The target is a BspA family leucine-rich repeat surface protein from an unclassified Spiroplasma, possibly a single domain of it.

Target sequence: MPRTIEKVPTQLPSAITSLKNMFTAASKFNQDISCWDVSHVTNMKLMFLGAIAFNQNISHWDVSNVTNMVGMFDLTLFNQSISNWNTAKVTNMMGMFFYNSAFNQDISQWDAHVINMSYMFLTAKAFNQDISPWNVSHVTNMDSMFEEATSFNKDLSHWNINQVIEHDDFDSDAGFDSLSKLPHFKK

Starting minibinder sequence: MEYDEMSDEQLTDYLNNLEEEYDKEITSIMKKNIKKLREDGSEESVKEYMEQLSKAANKYLEKIEKR

Backbone model:
């Protein structure tokens, strides 16, 4: 008798250091978990993948020890502020908002040392926040980063993309209204 | 030895192995469906992605429930 997670304890056990896949496919989950102490968590990979009902305020989560946010909000409608998240230790954001049609919160102040941003906003049709201040100088992969991000139209021409090796379909069907807004990729 | 008769160490190792197998399966489902949805972004393809995830998640939850 299959089922998905709908209820969890109101407190996160302090020994938990990984929340990877915790709510994958939990399509009915939307409990208020704002009070969870996530300060010891290092891994949030795929945490809400397919959790289509989840939209709770987690803005006060201490994510400062998290290193992996791969696909964290993939296939969700999550759209709550996470602007104050300390992302300084995050190195991988691959697909973080892939196929999230609702997310459009200010993340301009994130200071991540990301290496992989591939698919981060692929089909993220509502997203249009100014992320031009991001330090992308260590990113190596931007494949499909804004593919089908139909609302995205911010000027990224000043991004330092010297380390980027992969950028296939970076802006295919994206919302850029001028080629002058694109990073100056080689070839 | 039956699941209920495992030592704490054996149970911990068993559950850790299950979690790693699950993570590999979900990661594979995500990567495969990124490719598929880029080729065919239909509502049917999205439903298939969610169905694959649900099947994998339910299989994992059934394995970690004590019986």
């Amino acid at each position: 008798m299959p089922r998905t997670i709908e209820k969890v304890p109101t407190q996160l056990p302090s020994a938990i250091t990984s929340l990877k896949n915790m709510f994958t496919a939990a399509s009915k989950f939307n409990q208020d978990i704002s009070c969870w102490d996530v300060s010891h968590v290092t891994n949030m990979k795929l945490m809400f993948l397919g959790a289509i009902a989840f939209n709770q305020n987690i803005s006060h989560w201490d994510v400062s020890n998290v290193t992996n946010m791969v696909g964290m909000f993939d296939l969700t409608l999550f759209n709550q502020s996470i602007s104050n998240w300390n992302t300084a230790k995050v190195t991988n954001m691959m697909g973080m908002f892939f196929y999230n049609s609702a997310f459009n919160q200010d993340i301009s102040q994130w200071d991540a040392h990301v290496i992989n941003m591939s698919y981060m906003f692929l089909t993220a049709k509502a997203f249009n926040q100014d992320i031009s201040p991001w330090n992308v100088s260590h990113v190596t992969n931007m494949d499909s980063m804004f593919e089908e991000a139909t609302s995205f139209n911010k000027d990224l021409s000043h991004w330092n993309i010297n380390q980027v090796i992969e950028h296939d379909d970076f802006d295919s069907d994206a919302g850029f209204d001028s080629l002058s807004k694109l990073p100056h990729f080689k070839k | 030895m039956e699941y209920d008769e495992m030592s704490d160490e054996q149970l911990t190792d068993y559950l850790n192995n299950l979690e790693e197998e699950y993570d590999k399966e979900i990661t594979s489902i995500m990567k495969k469906n990124i490719k598929k949805l880029r080729e065919d972004g239909s509502e049917e393809s999205v439903k298939e992605y969610m169905e694959q995830l649900s099947k994998a998640a339910n299989k994992y939850l059934e394995k970690i429930e004590k019986r």

None of these binders has been made or tested, so every structure and binding outcome is a computed prediction.

## Variant 1

Problem: The starting design is the current lead. Is it true that I26R would leave predicted binding unaffected?

Solution: No, predicted binding drops sharply. Ile26, in the binder's second helix, rests against target Asn21 and Thr24. With arginine there, the complex cannot be modelled reliably. A long, charged side chain probably fits poorly where a compact, nonpolar one sat.

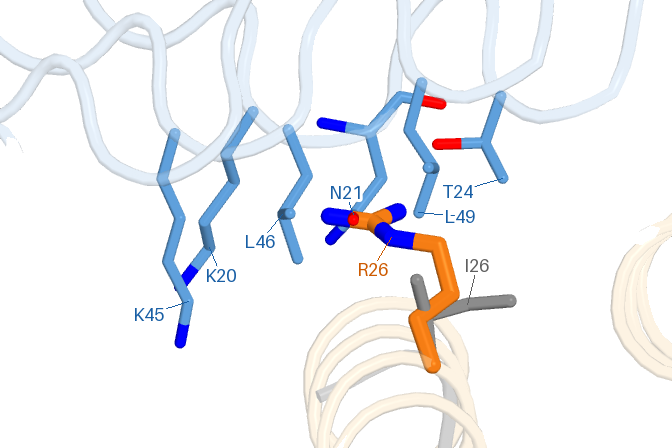
I26R laid onto the earlier pose near target Asn21 and Thr24, with the old side chain gray, the new one orange and target residues blue. The close-ups each come from a single predicted structure, whose polar contacts are dashed; some don't hold up in repeat predictions, and the text doesn't count them.

## Variant 2

Problem: True or false: K35E+S45T+L61R is predicted to bind less tightly than the current lead.

Solution: True, and by a wide margin. Binder Leu61 lies against target Ile5, whereas Arg61 meets Pro2. Glu35 only grazes target Tyr119, and position 45 stays clear of the interface. The binder shifts, losing the packing of its Glu19 and Asp23 on target Lys20 and of its Met30 on target Leu46. That disturbance may explain the loss, but it cannot be assigned to one mutation.

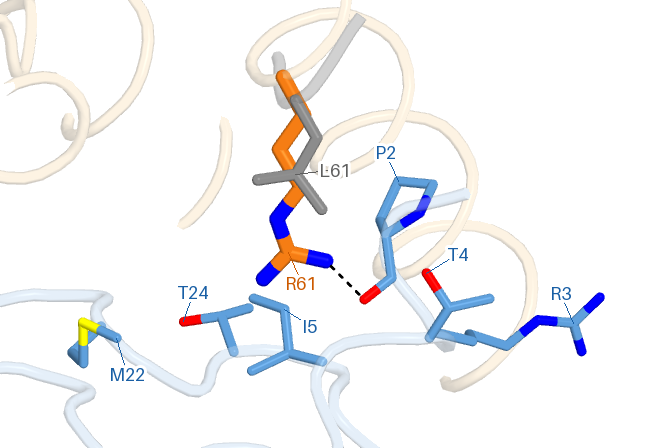
L61R beside target Pro2, Arg3 and Ile5.

## Variant 3

Problem: Is I34R+M50L+L53V a predicted upgrade over the current lead?

Solution: No, it is a major downgrade. In the lead, binder Ile34 sits against target Phe98 and Tyr119, Met50 against Gly50 and Leu75, and Leu53 against Leu49. The variant has no dependable pose. Putting a charge against aromatic rings could be costly, as could shortening the two nonpolar side chains on the third helix, but these effects are not separated.

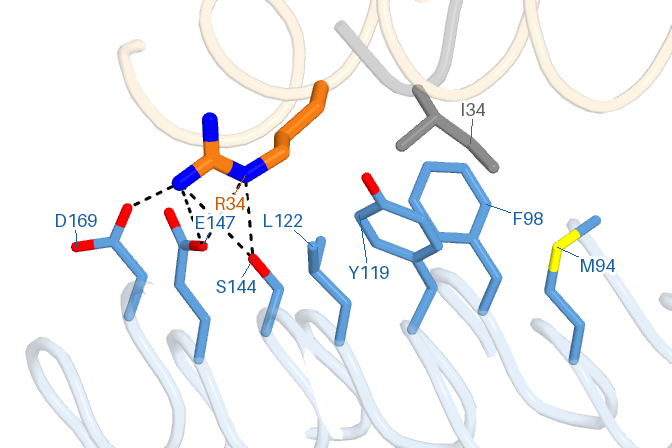
I34R near target Phe98 and Tyr119.

## Variant 4

Problem: Is Y49K expected to harm or help the complex?

Solution: It is expected to do serious harm. Binder Tyr49 hydrogen-bonds to target Asp74 and leans on Leu75. Lysine might in principle pair with that aspartate, yet no trustworthy pose emerges. The site seems to need what tyrosine combines: a broad ring for packing and a hydroxyl held in position.

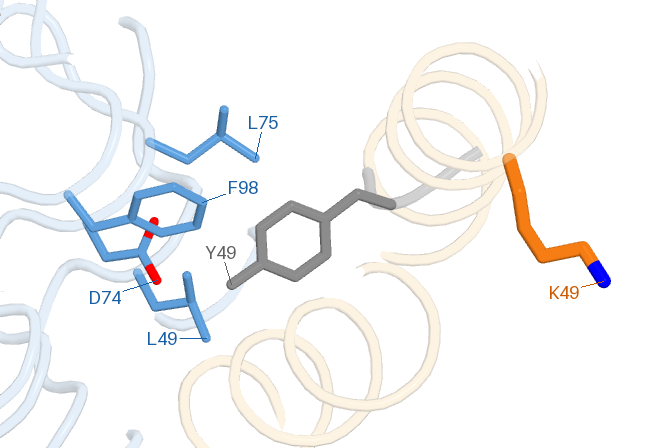
Y49K laid onto the earlier pose, near target Asp74 and Leu75.

## Variant 5

Problem: Does E20A+V46F tend to improve or spoil predicted binding?

Solution: It tends to spoil it. Alanine removes the salt bridge from binder Glu20 to target Lys20, and binder Glu19 also loses its packing on that lysine. Binder Val46 touches target Tyr99, while the bulkier Phe46 meets Leu75 instead. Either the lost charge pair or the altered packing could be responsible.

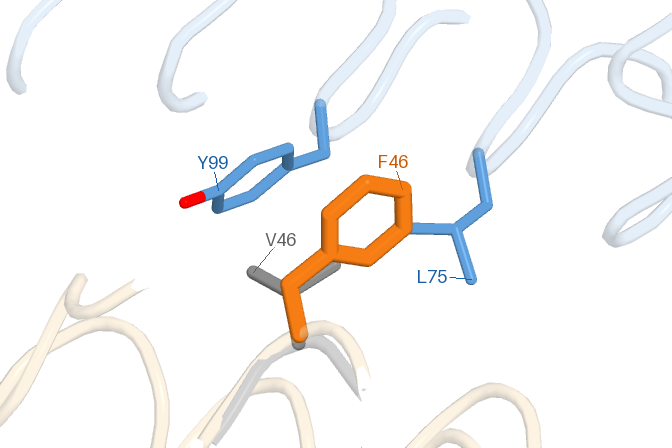
V46F with target Leu75 and Tyr99.

## Variant 6

Problem: Is it true that R38K+G41P would leave predicted binding unaffected?

Solution: No, predicted binding rises, and this variant becomes the current lead. Binder Lys38 preserves what arginine did: packing on target Leu122, a hydrogen bond to Ser144, and salt bridges with Glu147 and Asp169. Pro41, like the glycine before it, just brushes target Tyr99. Elsewhere, binder Tyr49 gains packing on target Leu49 and Asp74, though binder Glu20 loses its salt bridge. Proline may stiffen the loop between the helices, but neither mutation is tried alone.

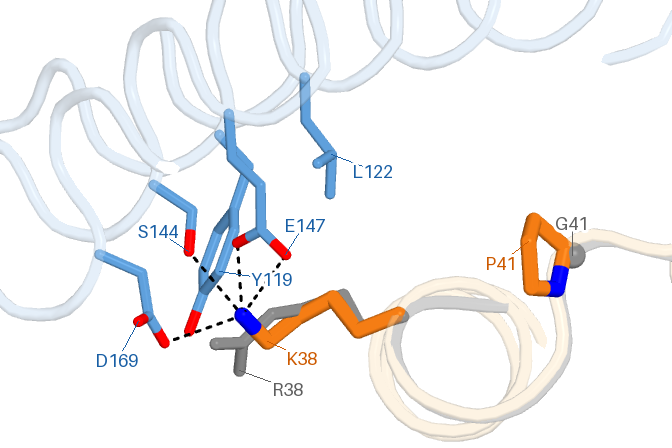
The R38K+G41P variant near target Leu122, Ser144, Glu147 and Asp169.

## Variant 7

Problem: True or false: S28A+M30F is predicted to bind less tightly than the current lead.

Solution: False; predicted binding is roughly equal, and the lead stands. Binder position 28 has no lasting target contact either way. Phe30 keeps methionine's contacts with target Leu46 and Val70 and extends to Gly71 and Asp74, while binder Leu53 picks up target Thr24. The wider contact brings no evident benefit.

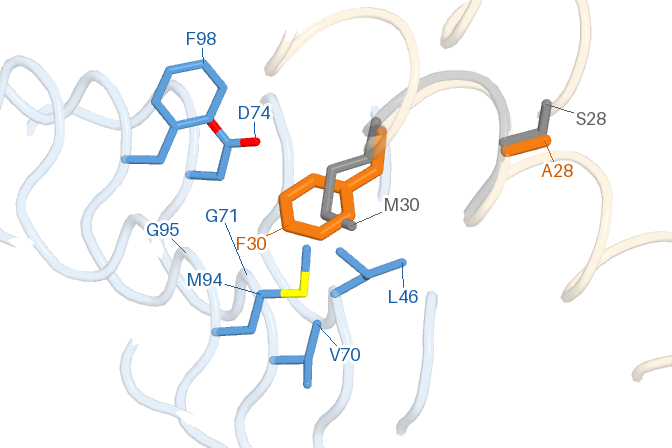
The S28A+M30F variant near target Leu46, Val70, Gly71 and Asp74.

## Variant 8

Problem: Is M30F+M50Q a predicted upgrade over the current lead?

Solution: No, it is a sideways move. Binder Phe30 covers the same patch and also reaches target Met94. Gln50 keeps methionine's contact with target Leu75 but lets go of Gly50, and binder Tyr3 gains packing on target Arg3. Position 50 appears to tolerate a polar side chain of similar length, at least alongside Phe30.

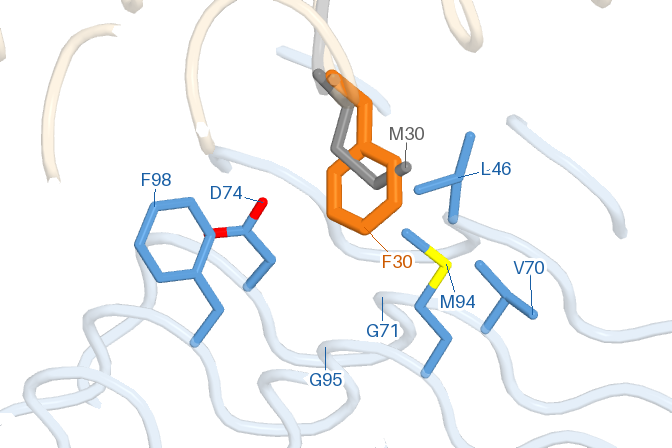
M30F with target Leu46, Val70 and Met94.

## Variant 9

Problem: Is M30F alone expected to harm or help the complex?

Solution: Neither; it is predicted to be roughly neutral. The binder's new ring again adds target Gly71, Asp74 and Met94 to Leu46 and Val70. Methionine may already supply the nonpolar cover this patch needs. The result also suggests that S28A and M50Q had little effect of their own.

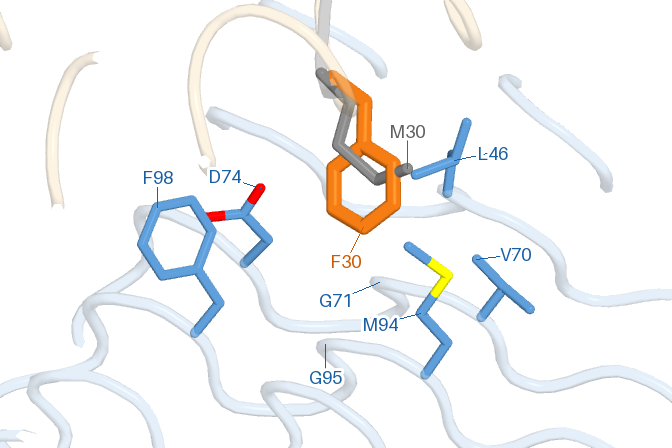
M30F beside target Val70, Gly71, Asp74 and Met94.

## Variant 10

Problem: Does L61Q tend to improve or spoil predicted binding?

Solution: It seems to do neither. Binder position 61 trades packing on target Ile5 for packing on Pro2, and binder Lys38 settles against target Glu147. The leucine's contact with Ile5 thus looks dispensable, so its loss alone is unlikely to explain Variant 2.

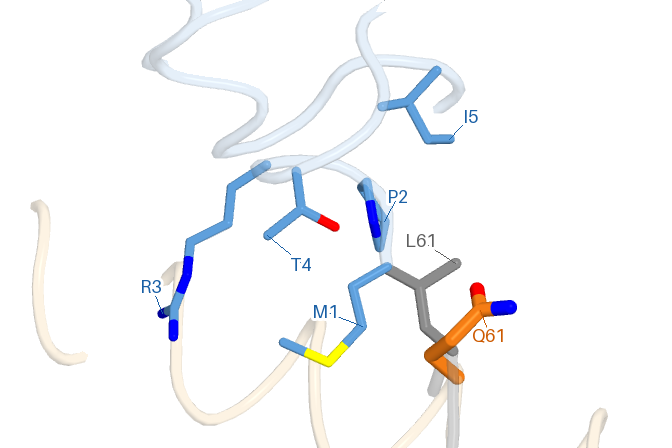
L61Q near target Pro2 and Ile5.

## Variant 11

Problem: Is it true that E19Q+M30F+L61Q would leave predicted binding unaffected?

Solution: Yes, essentially unaffected, so the lead is retained. Binder position 19 holds no stable target contact before or after. Phe30 spreads over its usual patch, and Gln61 leaves target Ile5 and only skims Arg3. Combining the individually neutral M30F and L61Q reveals no hidden gain here.

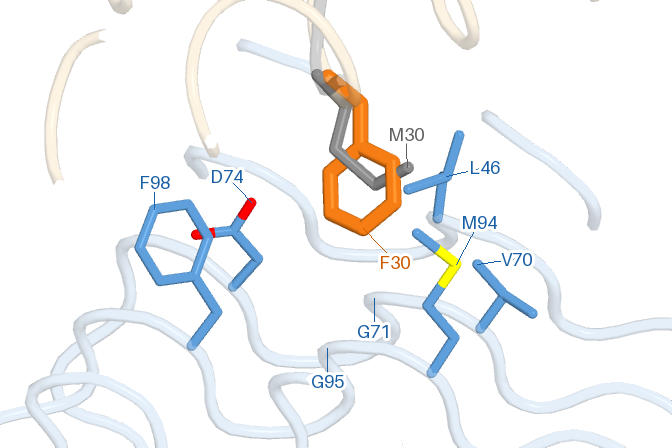
M30F among target Leu46, Val70, Asp74 and Met94.

## Variant 12

Problem: True or false: Y3F+L11Q+M30R is predicted to bind less tightly than the current lead.

Solution: True, its predicted binding is weaker. Binder Arg30 keeps target Leu46 but gives up Val70, forming a salt bridge with Asp74 and hydrogen bonds to the backbone of Met94 and Gly95. Nearby packing disappears: binder Thr27 on target Lys45, Lys31 on Met94, and Tyr49 on Leu49. The new polar bonds may not repay those losses. The other mutations could also contribute, as binder position 3 loses a faint touch on target Thr4 and Ile5, and Gln11, though off the interface here, might unsettle the first helix.

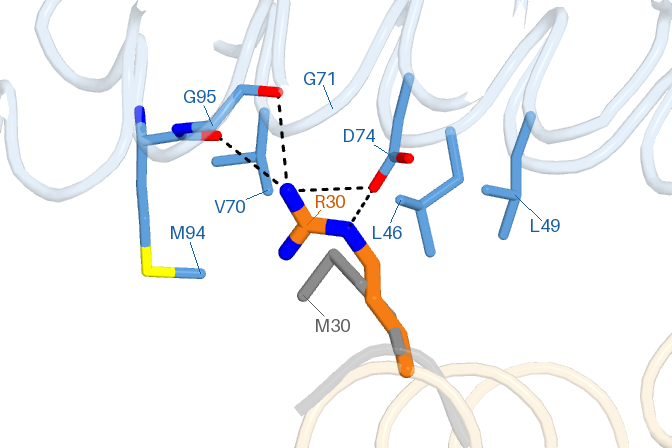
M30R with target Leu46, Asp74, Met94 and Gly95.

## Variant 13

Problem: Is T27V+L53F a predicted upgrade over the current lead?

Solution: No, it is a steep downgrade. Binder Thr27 hydrogen-bonds to target Lys45, and binder Leu53 nestles against target Leu49. The variant yields no reliable pose. Valine has threonine's shape but lacks its hydroxyl, while phenylalanine may crowd the leucine's site. Either could account for the result.

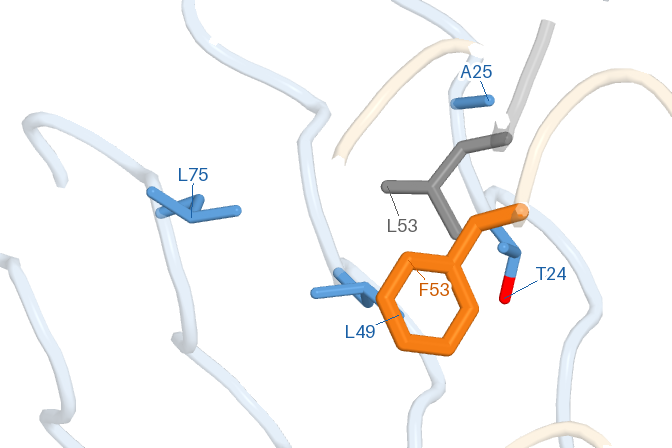
L53F near target Thr24, Ala25, Leu49 and Leu75.

## Variant 14

Problem: Is E5D expected to harm or help the complex?

Solution: Neither; the prediction barely moves, and the lead stays. Binder position 5 lies in the N-terminal loop and has no persistent target contact with either residue. Shortening the side chain while keeping its charge apparently matters little.

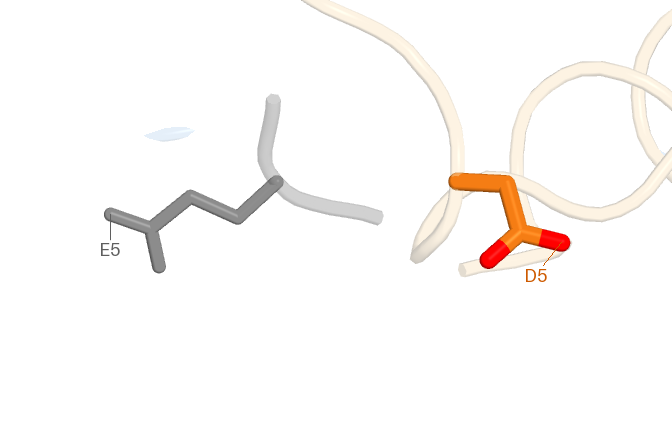
E5D with the old binder laid onto the new pose and no target residue close enough to be drawn.

## Variant 15

Problem: Does E21D+K35E+Q52E tend to improve or spoil predicted binding?

Solution: It tends to improve it, and all three mutations enter the current lead. Binder positions 21 and 52 remain out of contact, and Glu35 only grazes target Tyr119. Binder Asp4 gains a backbone hydrogen bond with target Glu6, although Asp4 and Glu5 now sit near that like charge. Binder Asp23 loses its hydrogen bond to target Asn21, and Tyr49 its packing on Leu49. These mixed changes do not explain the gain. K35E also appeared in Variant 2, so it is not prohibitive in itself.

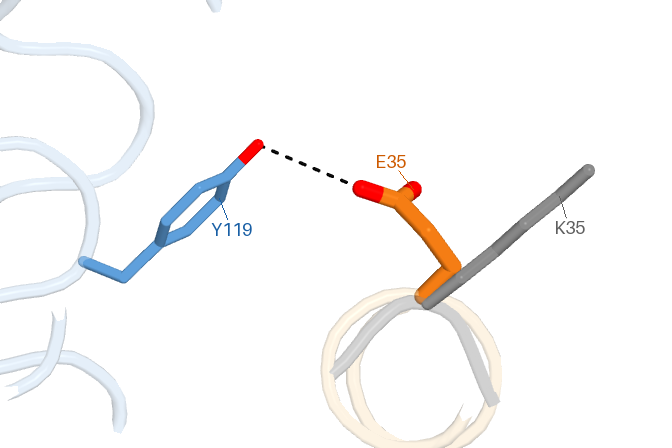
K35E beside target Tyr119.

## Variant 16

Problem: Is it true that N16R+E20W+S54L would leave predicted binding unaffected?

Solution: No, predicted binding falls a long way. Binder Arg16 and Trp20 lose their predecessors' light contacts with target Ile16 and Lys20, respectively. Leu54 presses on target Pro2 and Ala25, which serine only brushed. Meanwhile, binder Asp4 loses its backbone bond to target Glu6, and binder Met6 comes off target Met22. The added bulk may displace the binder's N-terminal segment, though no one mutation can be blamed.

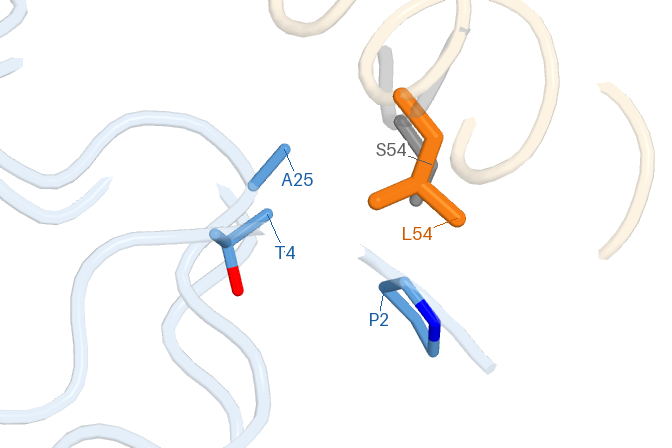
S54L near target Pro2, Thr4 and Ala25.

## Variant 17

Problem: True or false: K31M is predicted to bind less tightly than the current lead.

Solution: False; it is predicted to bind more tightly and becomes the current lead. Both side chains at binder position 31 lie against target Met94, but methionine does so without a charge, which plausibly suits that nonpolar neighbor. Binder Glu2 gains packing on target Arg3, Met50 on Leu75, and Tyr14 a hydrogen bond to the backbone of Asn21. Binder Glu5 no longer sits near target Glu6, while Pro41 loses a backbone hydrogen bond to target Tyr99.

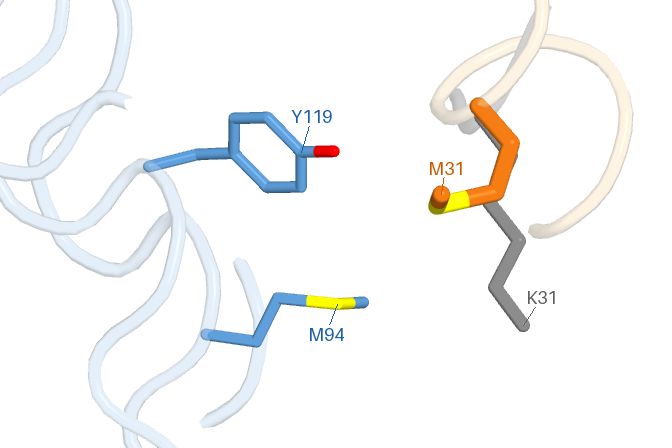
K31M with target Met94 and Tyr119.

## What the predictions favor

The best design carries E21D+K31M+K35E+R38K+G41P+Q52E. It is predicted to bind far better than the starting design, with a confidently modelled interface.

Final sequence: MEYDEMSDEQLTDYLNNLEEDYDKEITSIMMKNIEKLKEDPSEESVKEYMEELSKAANKYLEKIEKR

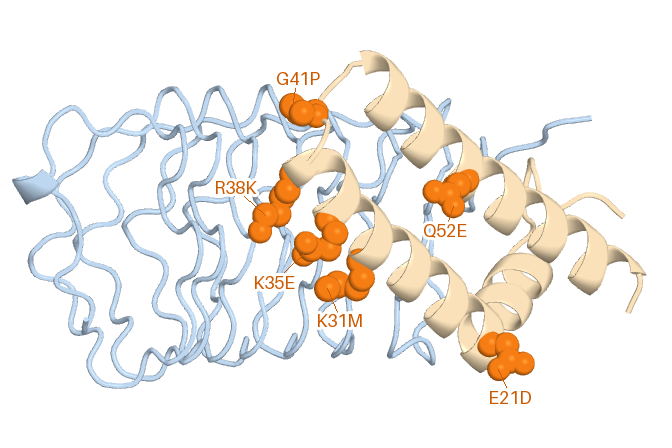
The whole final complex, with the target pale blue, the binder pale orange and side chains that differ from the start as orange spheres.

The predictions favor a nonpolar core on the binder's second and third helices. Keep Ile26 against target Thr24 and Leu46, Ile34 and Leu37 against the aromatic patch around Phe98, Val46 against Tyr99, and Leu53 against Leu49. Position 31 prefers methionine to lysine beside target Met94, while position 30 accepts methionine or phenylalanine. Binder positions 50 and 61 tolerate glutamine.

Polar anchors accompany this core: binder Tyr49 bonds to target Asp74, Thr27 to Lys45, and Asp23 pairs with Lys20 and Lys45. A positive side chain at binder position 38 complements target Glu147 and Asp169. In the final model, binder Met6, Leu11, Tyr14 and Leu15 also gather around target Met22, and the N-terminal loop makes backbone bonds with target Glu6 and Lys7.

The clearest things to avoid are arginine at binder position 26 and lysine at 49, each predicted to be very damaging alone. Arginine at 30 or 34, loss of the hydroxyl at 27, and extra bulk at 20, 46, 53 or 54 are suspect too, but appear only in combinations. Added contacts alone do not guarantee better predicted binding.